# Design review of an antibody Fv against an ester cyclase

The starting design was an antibody Fv modelled against an ester cyclase from Actinomycetes.

Starting design: VH: EVKLVESGGGLVKPGGSLKLSCAASGFTFSDYLMSWVRQTPEKRLEWVVSITPDGGTLYLDSVKGRFTVSRDNARNILYLQMTSLRSEDTAMYFCARPKFDPDQGVVFMDVWGAGTSVTVSS VL: DVLMTQTPLSLPVSLGDQASISCRSSQTVQYGNDYIKLDWFLQKPGQSPKLLIYKASIRASGVPDRFSGSGSGTDFTLKISRVEAEDLGVYYCFQSLHLPHTFGGGTKLEIK

Target: MGDPGGPKHGIPAALEFYRQLCKDFRAEKEERTHTYYSEDAVTIENAMTGTVPNSFMGLPGNGRRISFRILHVFEFRDGRISRENVWLDGASIVAQLTAPAQAG

Predicted structure:
Amino acid sequence: MGDPGGPKHGIPAALEFYRQLCKDFRAEKEERTHTYYSEDAVTIENAMTGTVPNSFMGLPGNGRRISFRILHVFEFRDGRISRENVWLDGASIVAQLTAPAQAG
Amino acid sequence: EVKLVESGGGLVKPGGSLKLSCAASGFTFSDYLMSWVRQTPEKRLEWVVSITPDGGTLYLDSVKGRFTVSRDNARNILYLQMTSLRSEDTAMYFCARPKFDPDQGVVFMDVWGAGTSVTVSS
Amino acid sequence: DVLMTQTPLSLPVSLGDQASISCRSSQTVQYGNDYIKLDWFLQKPGQSPKLLIYKASIRASGVPDRFSGSGSGTDFTLKISRVEAEDLGVYYCFQSLHLPHTFGGGTKLEIK
Repeated sequence: MGDPGGPKHGIPAALEFYRQLCKDFRAEKEERTHTYYSEDAVTIENAMTGTVPNSFMGLPGNGRRISFRILHVFEFRDGRISRENVWLDGASIVAQLTAPAQAG
Repeated sequence: EVKLVESGGGLVKPGGSLKLSCAASGFTFSDYLMSWVRQTPEKRLEWVVSITPDGGTLYLDSVKGRFTVSRDNARNILYLQMTSLRSEDTAMYFCARPKFDPDQGVVFMDVWGAGTSVTVSS
Repeated sequence: DVLMTQTPLSLPVSLGDQASISCRSSQTVQYGNDYIKLDWFLQKPGQSPKLLIYKASIRASGVPDRFSGSGSGTDFTLKISRVEAEDLGVYYCFQSLHLPHTFGGGTKLEIK
């Protein structure tokens, strides 16, 4: 019968995160660098590389290429995702998007 | 001590031009993204434009094409060239410097100047 | 544009009262779990705005601990546990995740 289950707690926020990321960031490479399993959760670390044509996280992109890590935590209940949390390496992203122009 | 001092405001007729300046001191200006923010007579605050150290810019759509932000990193001056001014551009104009935070990266408007007044009227 | 709706528009208090100001955004101002681009400013009469709270809940340097911020996603609250005379002025919330960056309309904290 039917759909095995729709979004749970935290999933609407995670879907919004993915929508924002796809709008702003043009991924060129995505590498899963670590995966950790616990009884009711999985934690995934990805290394992302791509360009920011317009803006990202409220900052001017100016076509810059950046690399950063994303940490995803998926929690499960009854075999379905019940919660998803996402963290970005914000300080690194800001540093890459706001760095001064190189002299030469 | 961080200081931001705006100047160049005044009274101008619609369609006119003004160039605002913001003199910065007390920090390494060339490392910082800078912003212009305005406050209308109704006390509404509006972000206008931000500029990165390397010249990347983001503008409020209603000023795009009419306002040009620039910076002189050697002299520590932020500029706003305004053209085709309209009555709705009447406001107090502030320059603002961000703070950098280990967790959030940038907090856009940590230090504000005292502002310079622009009035666009017939 | 992301609309930032503050309530109330005017908040009359007696000194020593608790005060609570709401800010609601038309879209989330949070990127993932930890990148929250919601700031609070206080503009005292005749002064420029000053940063009060950033990341929804972190007090800027020099801000007394009677100020606290909370919330996530689209709903945010600023609380003052005991209002003092120096706290009077207009409070603005601000989002910097979406372009254009937008402010709330302001909440005037004033004496009854």

All structures and binding effects here were computed, not measured. Numbering runs sequentially along each chain, not by an antibody scheme. Binder residues carry VH or VL, and unprefixed residues are the target's.

The Fv straddled the target loop from S55 to P60. VL Y35, VL L97 and VL H101 met M57 and G58, while VH T52, VH L58, VH V106 and VH F108 covered L59 and P60. On one flank, VL Y31 lay in a largely hydrophobic patch and VL N33 hydrogen-bonded to N85 and V86. On the other, VH P53 rested against T98 and P100, and VH D54 formed a salt bridge with R64.

## 1. VH D31W, VH P53L and VH V106M

VH D31 had grazed T98 and P100, VH P53 had rested on both, and VH V106 had contacted L59 and V94. The variant was predicted to bind worse than the starting design. It had no reliable pose. Three larger side chains may have crowded this flank, but none was tested alone.

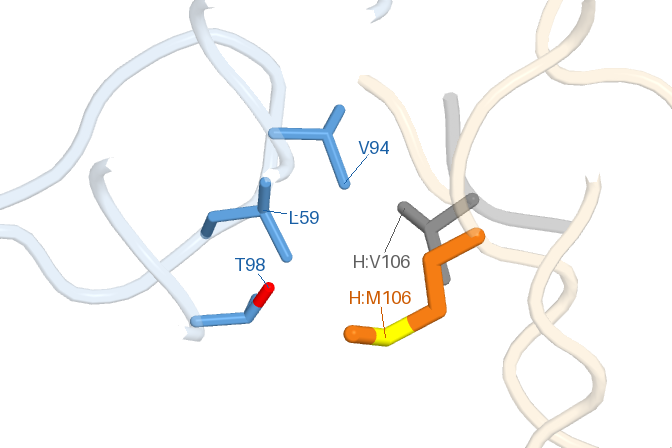
VH V106M near target L59, V94 and T98, with the old side chain gray, the new one orange and target residues blue. In every panel, a dashed line is a polar contact in that particular model; a bond that most other predictions lack is treated as absent in the text.

## 2. VL L97K

VL L97 had lain against M57 and shared a backbone hydrogen bond with G58. With lysine there, the binder was expected to grip more loosely than the working design, still the starting Fv. No dependable pose emerged, but a charged side chain was plausibly a poor partner for methionine.

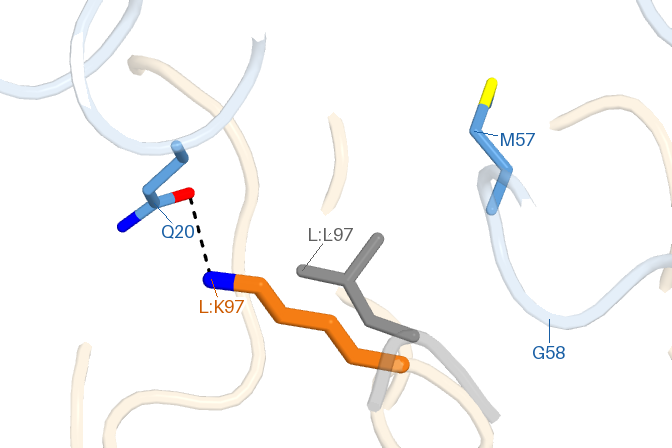
VL L97K near target Q20, M57 and G58.

## 3. VH L58D, VL T28I and VL L99E

VH L58 had covered S55, L59 and P60, VL L99 had brushed S55, and VL T28 had made no lasting contact. According to the model, the mutations likely diminished binding greatly. The pose was uncertain, though a carboxylate facing nonpolar L59 and P60 was a reasonable suspect.

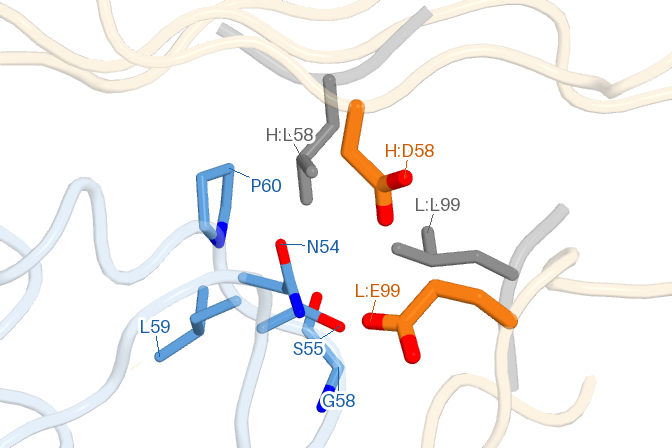
VH L58D and VL L99E near target S55, L59 and P60.

## 4. VL Y31K

VL Y31 had nestled among F17, Q20, F56, M57 and L88, hydrogen-bonding to the L21 backbone. The lysine variant was predicted to bind worse. It could not be placed reliably, and a flexible, charged chain probably could not replace a broad ring in this patch.

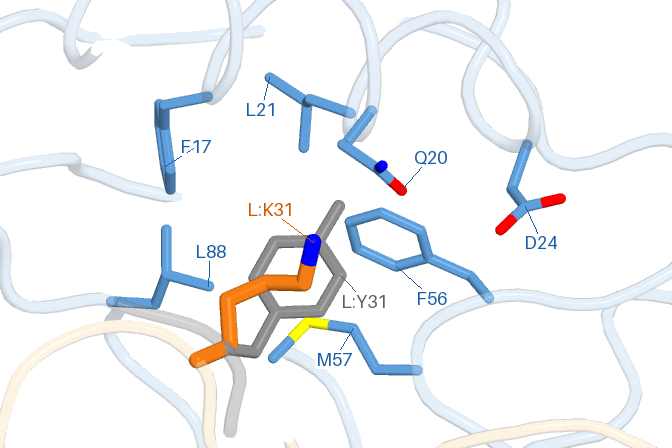
VL Y31K near target F17, Q20, F56, M57 and L88.

## 5. VH D54F, VH F100Y and VH P102S

VH D54 had paired with R64 and touched A101. VH F100 had skimmed V94 and T98, and VH P102 had skimmed A91. Once mutated, the binder was expected to grip about as tightly as the working design, which was kept.

VH F54 lay against A99 and P100, VH Y100 had no stable contact, and VH S102 still skimmed A91. New nonpolar packing may have offset the lost salt bridge, although hydrogen bonds also shifted in CDR-L1.

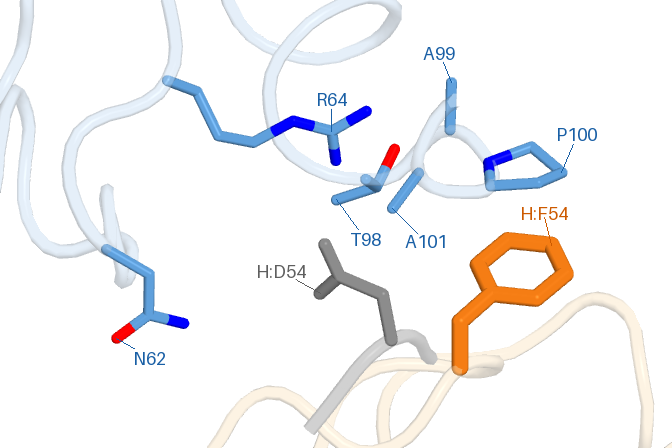
VH D54F near target R64, A99, P100 and A101.

## 6. VH D54S, VL Q30N and VL Y31H

VH D54 had bridged to R64, VL Q30 had lacked a steady partner, and VL Y31 had occupied the F17 patch. The model suggested little effect on binding, and the mutations were not kept.

VH S54 touched P100 and A101. VL H31 contacted F17, Q20, L21 and L88, and both it and the VL N30 backbone hydrogen-bonded to Q20. Histidine's ring may have preserved packing that lysine could not.

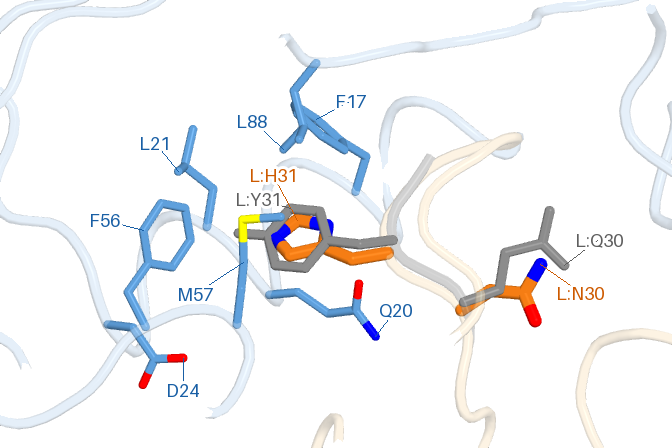
VL Y31H and VL Q30N near target F17, Q20, L21 and L88.

## 7. VH S30F

VH S30 had only just reached P100. The variant was predicted to bind about as well as the working design and was set aside. The phenylalanine settled against P100, but that peripheral contact apparently added little.

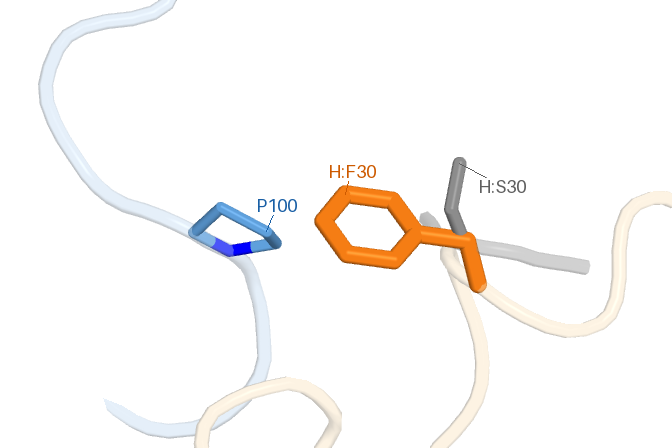
VH S30F near target P100.

## 8. VL Q30H

VL Q30 had made no persistent target contact. With histidine there, the binder was expected to grip more tightly, and it became the working design.

VL H30 merely brushed Q20, but hydrogen bonds appeared from VL Y31 to D24, VL D34 to W87 and VH D54 to N62, while VL L97 lost its backbone bond to G58. The benefit was probably indirect, perhaps through a reseated CDR-L1.

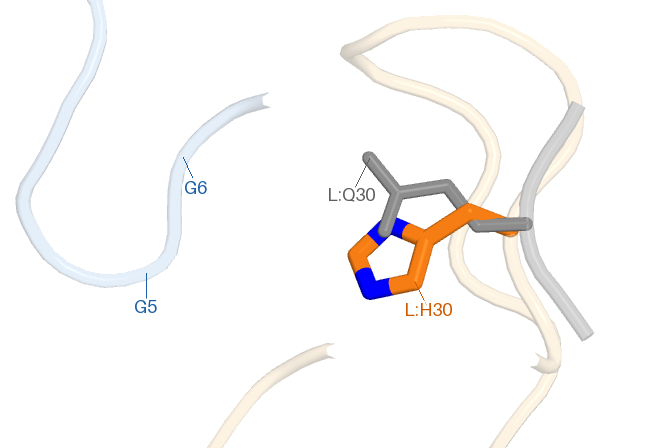
VL Q30H near target G5 and G6.

## 9. VL G32S

VL G32 had lightly touched F17 and V86. By the model's account, serine likely diminished binding. It pressed against V86, while VL N33 lost its backbone pairing with V86 and VL D34 its packing with W87. Even a small side chain seemed to disturb the loop's fit along this strand.

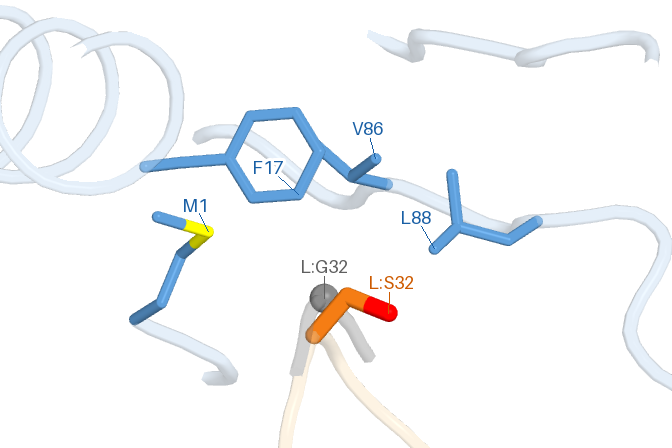
VL G32S near target F17, V86 and L88.

## 10. VH S30T, VH G55R and VL L97K

VH S30 had lacked a steady contact, VH G55 had grazed N62, and VL L97 had leaned on M57. The variant was predicted to bind far worse.

The VH positions gained no contacts. VL K97 left M57 and only brushed G58, and VL Y31 lost F17 and its bonds to the Q20 and L21 backbones, bonding to the M57 backbone instead. Given trial 2, the lysine probably contributed.

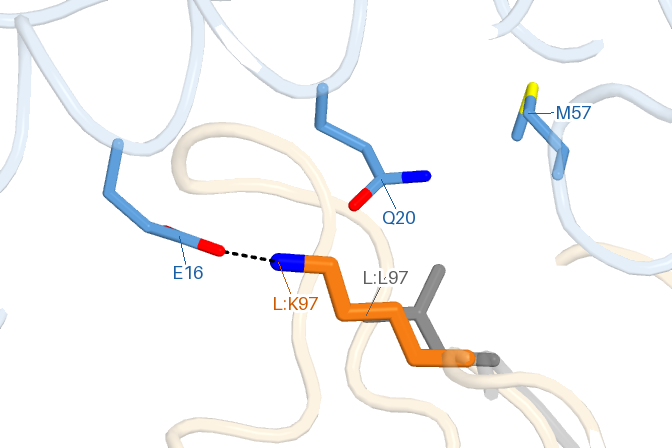
VL L97K near target E16, Q20 and M57.

## 11. VH P102E, VL I36Y and VL K37F

VH P102 had skimmed A91, and neither VL residue had held a steady contact. With these mutations, the binder was expected to grip more tightly, and all three were carried forward.

VL F37 packed against M57, VL Y36 grazed P7, and VH E102 still skimmed A91. VH F100 also gained packing with T98. Replacing a charge with a ring beside methionine was a plausible source of the gain, though it was not isolated.

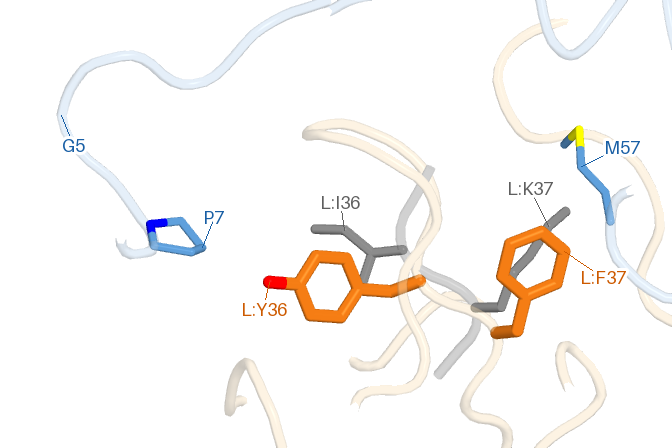
VL K37F and VL I36Y near target G5, P7 and M57.

## 12. VH D54N, VH G56T and VL H101N

VH D54 had engaged N62, R64 and A101, VH G56 had brushed P60 and N62, and VL H101 had packed against G58 and bonded to its backbone. The model indicated that binding likely fell sharply.

No trustworthy pose remained. Because trials 5 and 6 tolerated losing the salt bridge, crowding by VH T56 or a broken bond to G58 may have mattered.

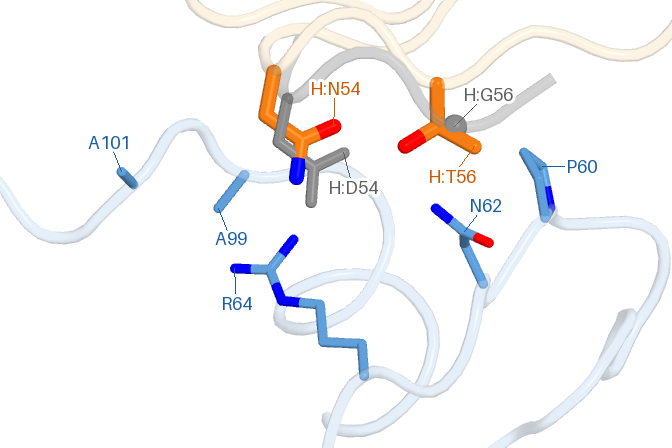
VH D54N and VH G56T near target P60, N62 and R64.

## 13. VH D31N, VH F100L and VL H30S

VH D31 had grazed T98 and P100, VH F100 had rested on V94 and T98, and the VL H30 backbone had bonded to Q20. The variant was predicted to bind about as well and was not adopted.

VH N31 kept the light contacts, VH L100 held none steadily, and VL S30 only brushed Q20. VL Y35 also lost M57 and G90. These losses did not explain the unchanged outcome.

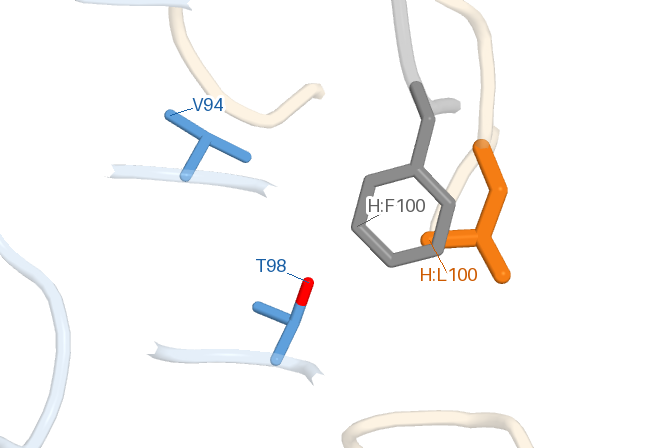
VH F100L near target V94 and T98.

## 14. VH D31N, VH P98Y and VL D34V

VH D31 had grazed T98 and P100, VH P98 had lacked a target partner, and VL D34 had packed against and hydrogen-bonded to W87. So mutated, the binder was expected to grip more tightly, and it became the working design.

VH N31 packed against P100, VL V34 only skimmed W87, and VH Y98 made no steady contact. VH F100 traded T98 for A91 and A95, while VH V106 and VH F108 lost their packing with L59. CDR-H3 may have settled better against the target helix, but no single mutation could be credited.

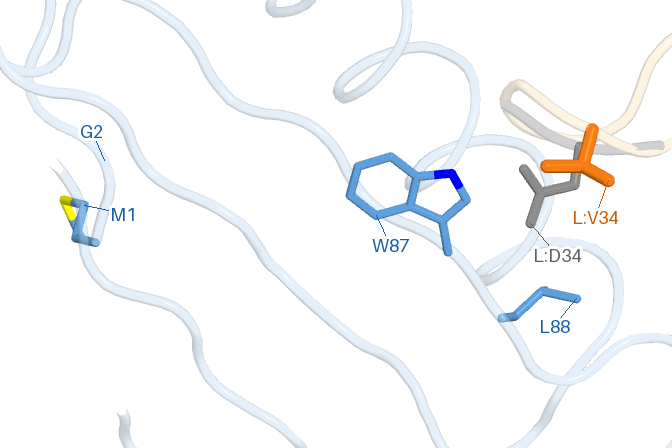
VL D34V near target W87 and L88.

## 15. VH V107L, VL H30S and VL I58T

VH V107 had lightly touched L59 and V94, the VL H30 backbone had bonded to Q20, and VL I58 had made no lasting contact. In the model, the mutations likely diminished binding.

VH L107 packed against L59 and V94, and VL S30 kept the backbone bond, but VL Y35 lost packing with M57, L88 and G90. That may have been the cost, although trial 13 tolerated a similar loss.

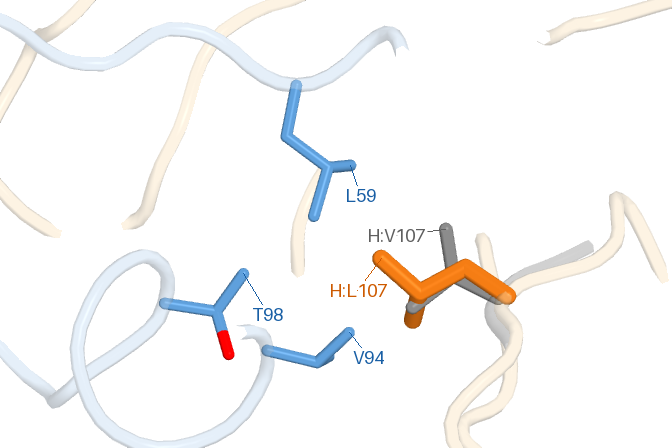
VH V107L near target L59, V94 and T98.

## 16. VH S50T, VH D54A and VH G105R

VH S50 had brushed P60, VH D54 had engaged R64 and A101, and VH G105 had skimmed M57, G90, A91 and V94. The variant was predicted to bind far worse.

VH T50 still brushed P60, VH A54 lacked the salt bridge, and VH R105 pressed on G90. VH F100 lost A91 and A95, and VH P53 lost A99. The bulky arginine may have pushed CDR-H3 off the helix, with alanine offering little compensating contact.

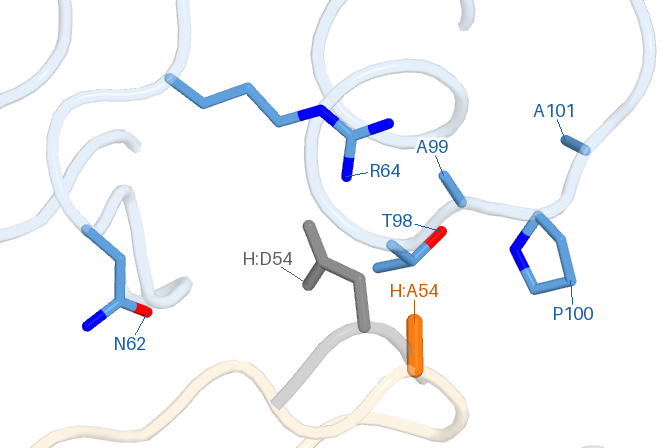
VH D54A near target R64, T98, A99 and P100.

## 17. VH D103E

VH D103 had made no stable target contact. With glutamate there, the binder was expected to grip about as tightly as the working design, which was retained. The longer side chain kept the charge and likewise found no partner.

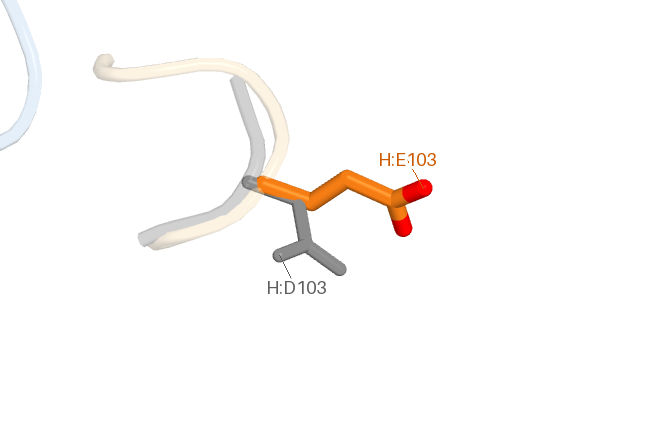
VH D103E, with no target residue close enough to be drawn.

## The final design and what the target wants

The best design came from trial 14 and was predicted to bind far better than the start, with a confidently modelled interface. It carried VH D31N, VH P98Y, VH P102E, VL Q30H, VL D34V, VL I36Y and VL K37F.

Final design: VH: EVKLVESGGGLVKPGGSLKLSCAASGFTFSNYLMSWVRQTPEKRLEWVVSITPDGGTLYLDSVKGRFTVSRDNARNILYLQMTSLRSEDTAMYFCARYKFDEDQGVVFMDVWGAGTSVTVSS VL: DVLMTQTPLSLPVSLGDQASISCRSSQTVHYGNVYYFLDWFLQKPGQSPKLLIYKASIRASGVPDRFSGSGSGTDFTLKISRVEAEDLGVYYCFQSLHLPHTFGGGTKLEIK

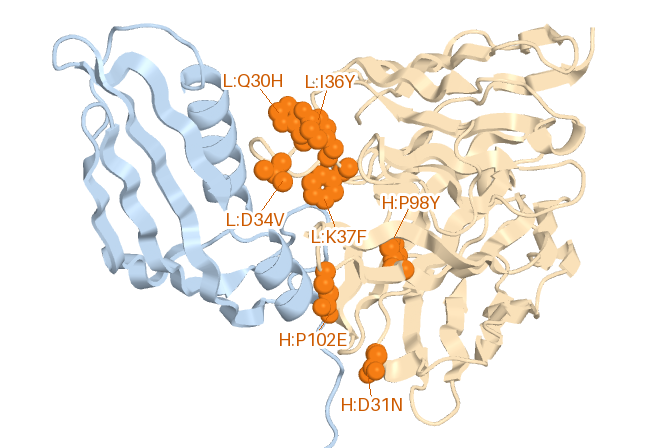
The final complex, with the target pale blue, the binder pale orange and side chains that differ from the start as orange spheres.

The predictions favored nonpolar and aromatic cover for the target's central loop: VL Y35, VL F37 and VL L97 around M57, and VH L58 over L59 and P60, with VL H101 hydrogen-bonding to the G58 backbone. The F17 patch favored a ring at VL position 31, and histidine improved on glutamine at VL position 30. On the other flank, VH P53 lay along T98 to P100, VH F100 met A91, V94 and A95, and VH D54 paired with R64, although the last two were replaceable in some combinations.

The predictions disfavored lysine at VL positions 31 and 97 and serine in place of VL G32. Less certainly, since these came with other mutations, they argued against a charge at VH L58, replacing VL H101, or enlarging VH G56 or VH G105. A new local contact was often not enough, so a mutation was best judged by what happened to the neighboring loops as well.